# Reading a nanobody interface with HmoB, change by change

The target is the bacterial heme-degrading monooxygenase HmoB: MFISINHILVKKGRESDFEKLFRERDRLVEKQLGFVSLDILKPTADSNEYQVLTRWLSKEDFKNWTSSEAFKKSHSRPTDHSIFDGKSFLTLHETIEGAGAS

The starting binder is a nanobody of 125 residues: QVQLVESGGGSVQAGGSLRLSCAASGSTSNVAYYGWFRQAPGKEREGVAALWRDDGDTYYANSVKGRFTVSLDNAKNTVYLQMNSLKPEDTALYYCAAPEARYYSATSFSYKYYWGQGTQVTVSA

The site centres on the target's strand from F35 to I40, the loop before it (K31 to G34) and nearby L57. The binder's CDR3 lies along the strand, its CDR1 and CDR2 meet the loop, and framework residues cover L57. Numbering is sequential along each chain and follows no antibody scheme. All structures and binding effects here are computed; none is measured.

Each mutant is made from, and compared with, the best design so far.

## 1. D55F/Y111G

What happens when CDR2 trades an aspartate for phenylalanine and CDR3 trades a tyrosine for glycine?

Result: Predicted affinity falls sharply. Binder D55 normally forms a salt bridge with target K31, while Y111 rests against target F35 and hydrogen-bonds to the backbone of target E30 and V36. The mutant has no reliable pose. Losing either the charge or the ring could be responsible.

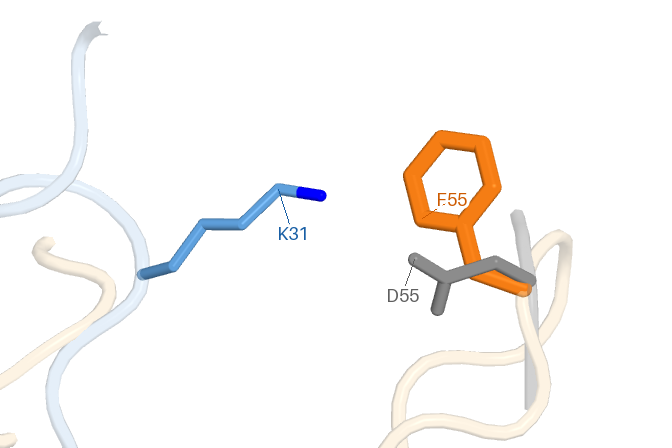
D55F near target K31, with the mutant laid onto the earlier pose; the old side chain is gray, the new one orange and the target blue. Throughout, dashed lines are the polar contacts of just the one model drawn; the discussion ignores those that don't recur across predictions.

## 2. Y113W

How does tryptophan fare in place of tyrosine at CDR3 position 113?

Result: The change is predicted to weaken binding. Y113 hydrogen-bonds to the backbone of target F35 and lies against target V36 and L57. With tryptophan, the pose becomes uncertain. The larger ring lacks the hydroxyl and probably fits this spot less well.

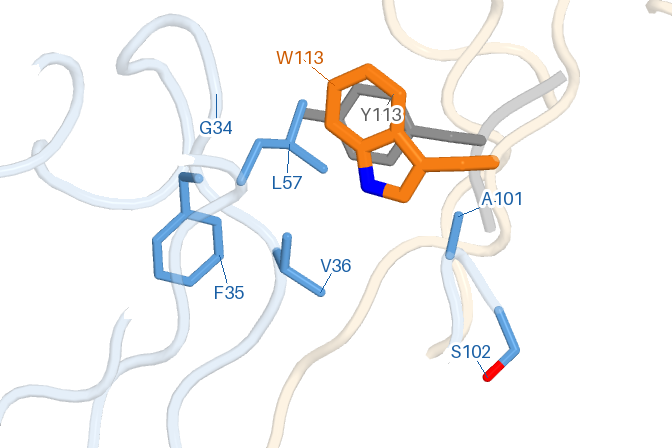
Y113W among target G34, F35, V36 and L57.

## 3. W52Y/F109E

What follows from a smaller aromatic in CDR2 and an acid in CDR3?

Result: The mutant ranks lower. Y52 keeps the tryptophan's contact with target K31 and adds a hydrogen bond to its backbone. E109 retains the backbone pairing with target L38 and forms a salt bridge with target R27, but gives up packing on target F35 and puts negative charge beside target E30. Those costs may outweigh the new bonds, though the two changes cannot be separated.

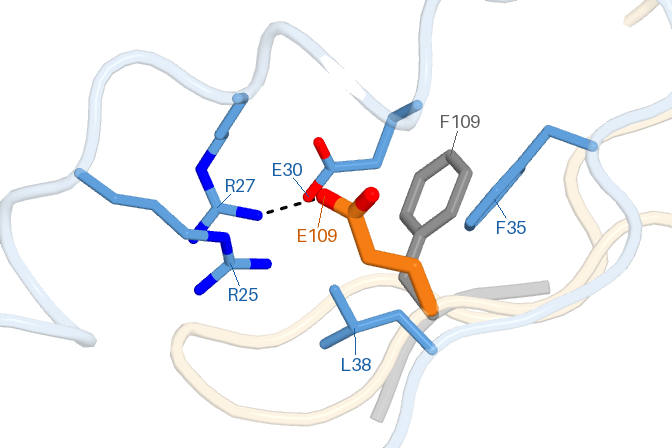
F109E with target R27, E30, F35 and L38.

## 4. P99V/F109Y

What if CDR3 takes valine at 99 and tyrosine at 109?

Result: Predicted binding is greatly reduced. Binder P99 has no lasting target contact, though proline may help shape the loop. F109 lies against target E30 and F35, where an added hydroxyl needs room and a partner. No trustworthy pose emerges to show which change matters.

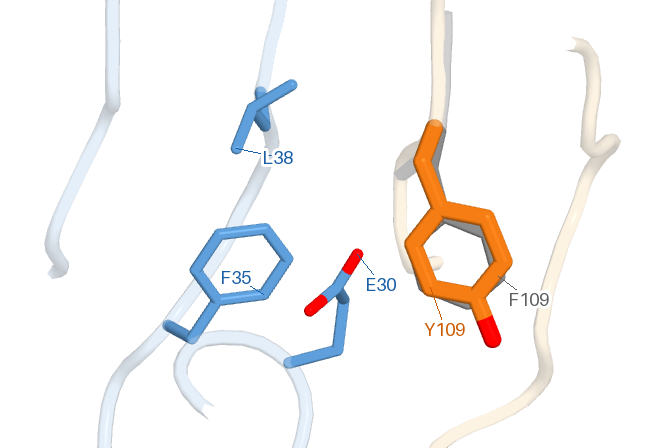
F109Y beside target E30, F35 and L38.

## 5. Y33K/S110N

How does the binder respond to lysine in CDR1 and asparagine in CDR3?

Result: The mutant ranks far lower. Binder Y33 ordinarily leans on target L33, and S110 on target S37. Lysine is a poor substitute for a ring next to leucine, and asparagine is bulkier than serine. With no dependable pose, both explanations remain guesses.

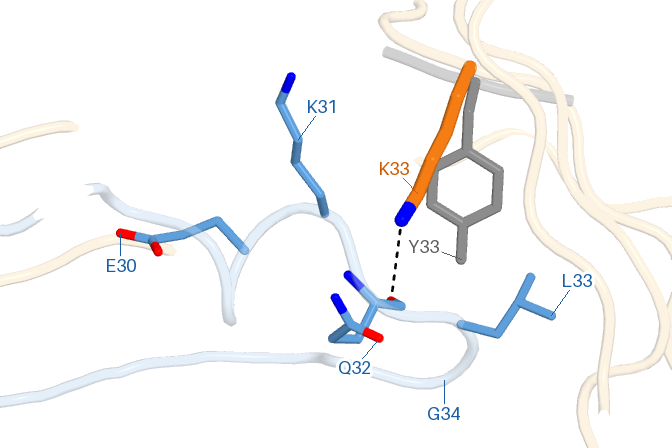
Y33K facing the target stretch from E30 to G34.

## 6. D54S/Y103E

What comes of removing an acid from CDR2 and adding one to CDR3?

Result: Predicted affinity rises. Binder D54 only grazes target K31, and Y103 has no stable contact. Neither replacement touches the target consistently, so the contacts do not explain the gain. Both changes are carried forward.

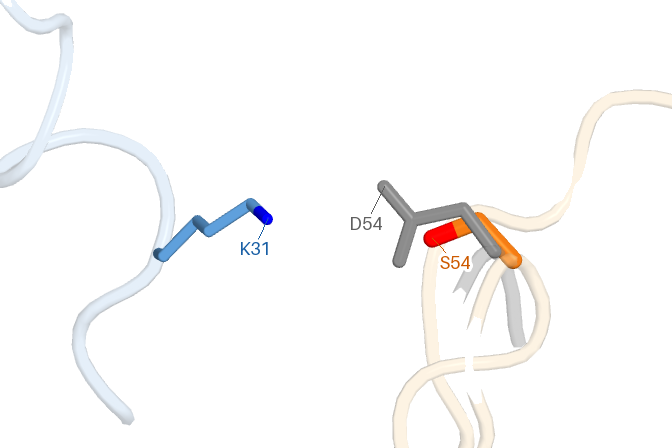
D54S near target K31.

## 7. A32K/K112S

What if CDR1 gains a lysine while CDR3 loses one?

Result: Predicted binding is improved, and both changes are kept. Neither position holds a target contact before or after. However, binder E103, introduced in the previous mutant, now forms a salt bridge with target R27. An indirect effect on loop shape or charge is plausible, but cannot be assigned to either change alone.

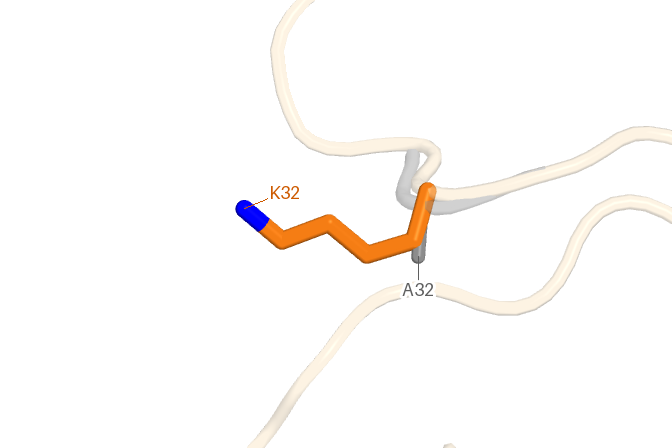
A32K, with no target residue close enough to be drawn.

## 8. F109Y

What does a single added hydroxyl do at position 109?

Result: It is predicted to weaken binding greatly. Y109 still touches target E30 and pairs with the backbone of target L38, but the packing on target F35 disappears. The pose shifts, and binder G47 loses its backbone hydrogen bond to target D61. Both tyrosine and the earlier glutamate lose F35, suggesting that this spot prefers a nonpolar ring. This change could also account for mutant 4.

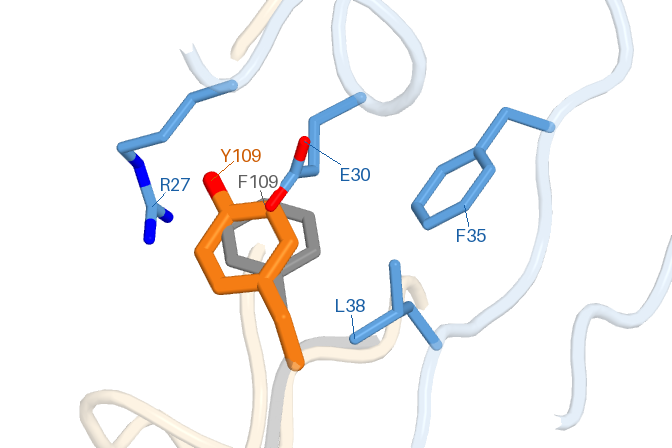
F109Y with target R27, E30, F35 and L38.

## 9. Y111D/Y113W

What happens when two CDR3 tyrosines become aspartate and tryptophan?

Result: Predicted affinity drops steeply, and the binder has no well-defined pose. The tyrosines normally pack on target F35, V36 and L57 and bond to the target backbone. Y113W already ranks lower alone. D111 may add to the loss by removing a ring and bringing an acid near target E30.

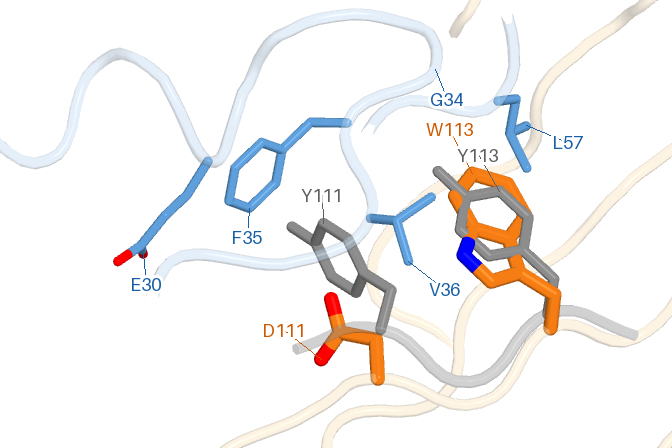
Y111D/Y113W laid onto the earlier pose, with target E30, F35, V36 and L57.

## 10. W52Y/Y113V

How does tyrosine at 52 fare alongside valine at 113?

Result: The mutant ranks far lower. Binder W52 normally contacts target K31. Valine is hydrophobic, but cannot supply Y113's reach or a side-chain hydrogen bond to the backbone of target F35. That is a likely cause, although the pose is unresolved and W52Y may contribute.

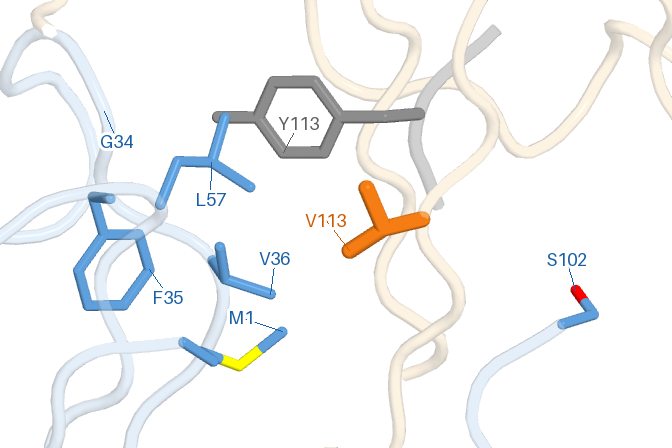
Y113V near target G34, F35, V36 and L57.

## 11. D55E

What is the effect of lengthening the acid at 55 by one carbon?

Result: Predicted binding is sharply reduced. Glutamate keeps the charge that D55 offers target K31, yet no reliable pose is found. Charge alone therefore seems insufficient. The shorter aspartate may place its carboxylate better, or help hold the CDR2 turn.

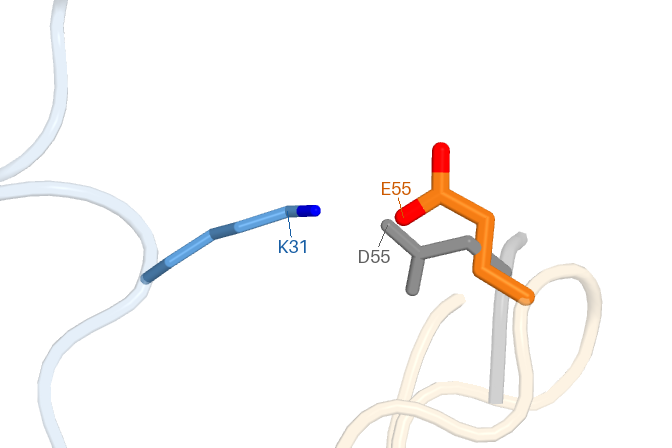
D55E laid onto the earlier pose, beside target K31.

## 12. Y59Q

What does glutamine do in place of tyrosine at CDR2 position 59?

Result: The change is predicted to strengthen binding and is carried forward. Y59 merely brushes target Q32, whereas Q59 hydrogen-bonds to the backbone of target K31 and L33. An amide can both donate and accept, which suits a loop's exposed backbone. Elsewhere, binder Y33 and E44 gain hydrogen bonds to the backbone of target G34 and K59, respectively, and binder A50 meets target L33. The binder appears to seat more closely.

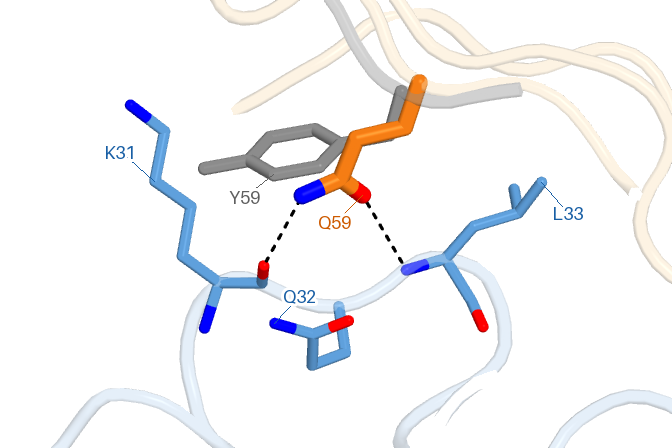
Y59Q beside target K31, Q32 and L33.

## 13. D55Q/Q59F

What if CDR2 carries glutamine at 55 and phenylalanine at 59?

Result: Predicted affinity falls a long way. Neutral Q55 loses the salt bridge with target K31, and F59 cannot make the glutamine's hydrogen bonds, only skimming K31. Binder Y33 also lets go of target L33 and G34, and W52 of target Q32. The grip on the whole loop seems to loosen, with each change's share unknown.

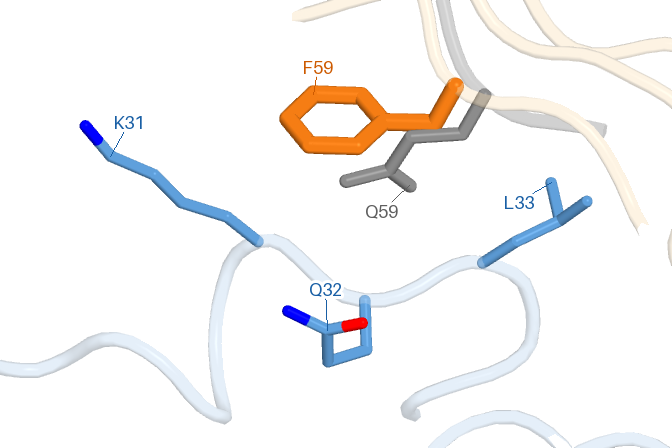
Q59F with target K31, Q32 and L33.

## 14. Y113I

How does isoleucine compare with tyrosine at 113?

Result: The mutant ranks far lower and has no dependable pose. Isoleucine might seem a natural neighbour for target V36 and L57, but it has neither a flat ring nor a hydroxyl for the backbone of target F35. Taken with tryptophan and valine, this suggests that tyrosine's shape and hydrogen bond matter together.

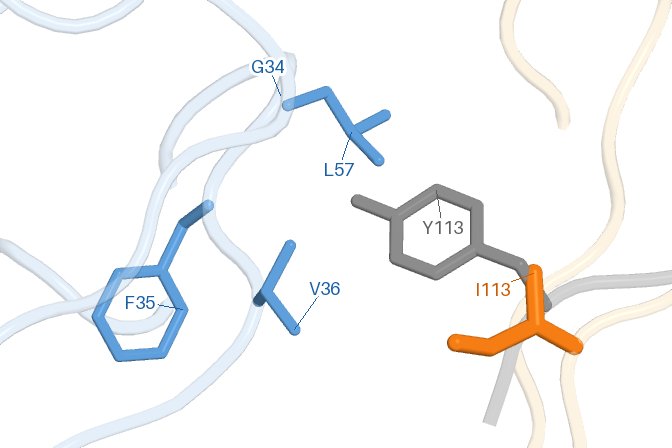
Y113I laid onto the earlier pose, with target G34, F35, V36 and L57.

## 15. S110T

What does an extra methyl group do at CDR3 position 110?

Result: Predicted binding is essentially unchanged. Threonine keeps serine's contact with target S37 and adds a hydrogen bond to the backbone of target V36. Either small hydroxyl side chain seems to fit, and an added bond need not bring a net gain. Serine stays.

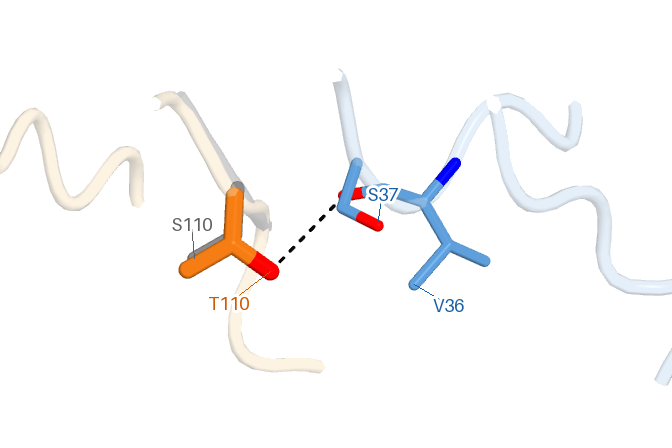
S110T next to target V36 and S37.

## 16. Q59Y/S108I

What follows from tyrosine at 59 together with isoleucine at 108?

Result: The pair is predicted to weaken binding greatly. Y59 touches target L33 but forfeits the glutamine's backbone bonds, and neighbouring contacts with target Q32, L33 and G34 disappear. I108 loses serine's hydrogen bond to target D39 and only grazes L38 and D39. Reversing Y59Q probably explains part of the loss, and a nonpolar group facing an acid may add to it.

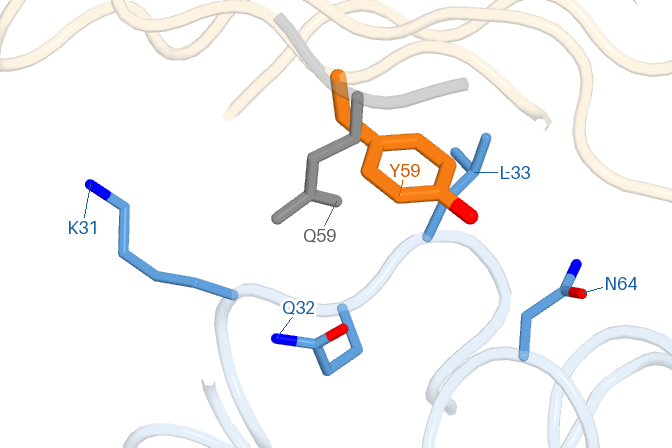
Q59Y near target K31, Q32, L33 and N64.

## 17. D55S

How does a short, neutral side chain fare at 55?

Result: Predicted affinity falls sharply. S55 has no lasting target contact, so the salt bridge with target K31 is gone. Binder Y33 and A50 also lose their hold on target L33, and Y33 its bond to target G34. Together with D55E, this suggests that the position needs both negative charge and short reach.

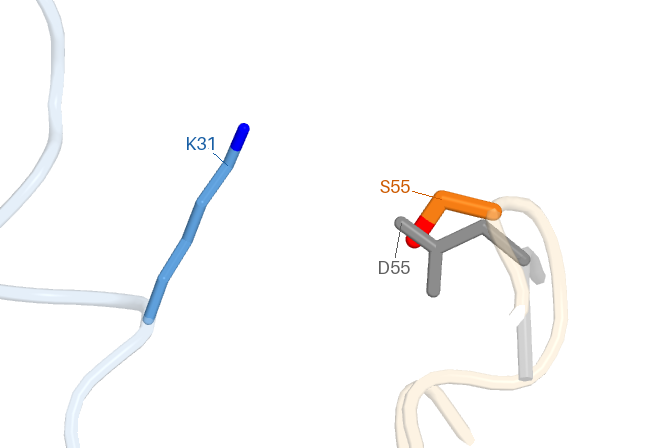
D55S near target K31.

## The best design

Mutant 12 is the best overall, carrying A32K/D54S/Y59Q/Y103E/K112S: QVQLVESGGGSVQAGGSLRLSCAASGSTSNVKYYGWFRQAPGKEREGVAALWRSDGDTQYANSVKGRFTVSLDNAKNTVYLQMNSLKPEDTALYYCAAPEAREYSATSFSYSYYWGQGTQVTVSA

It ranks far higher than the starting design, and its interface is predicted with confidence.

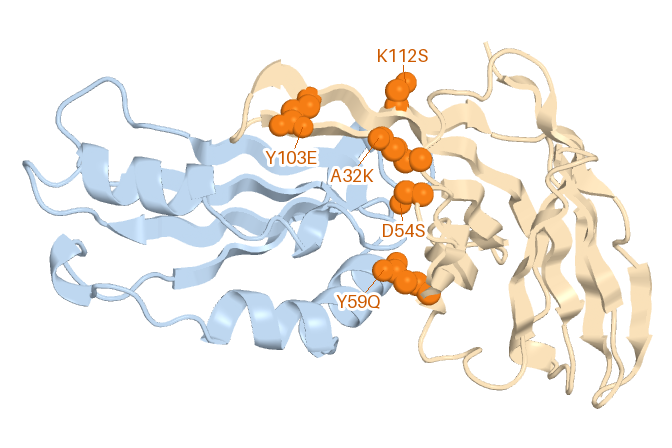
The final complex, with the target pale blue, the binder pale orange and the side chains that differ from the start as orange spheres.

## What this target wants from a binder

Along the target strand, the predictions favor a CDR3 that pairs backbone to backbone with target V36, L38 and I40 and presents three aromatic rings. Binder 109 prefers phenylalanine against target F35, and 113 prefers tyrosine, reaching the F35 backbone while covering target V36 and L57. Y111 also appears important, although it is never changed alone. Position 110 accepts serine or threonine, and S108 offers a hydroxyl to target D39.

At the target loop, the predictions favor aspartate at binder 55 for target K31, and glutamine at 59 for the K31 and L33 backbone. Binder Y33, A50 and W52 pack around this loop, while E103 reaches target R27 at the edge. Framework F37 and W115 cover target L57, but are untested.

The predictions argue against polar groups at 109, tryptophan or branched aliphatics at 113, a longer or neutral side chain at 55, and aromatics at 59. Even conservative swaps can be costly at established contacts. Here, predicted affinity rises through changes at positions that initially touch the target little or not at all.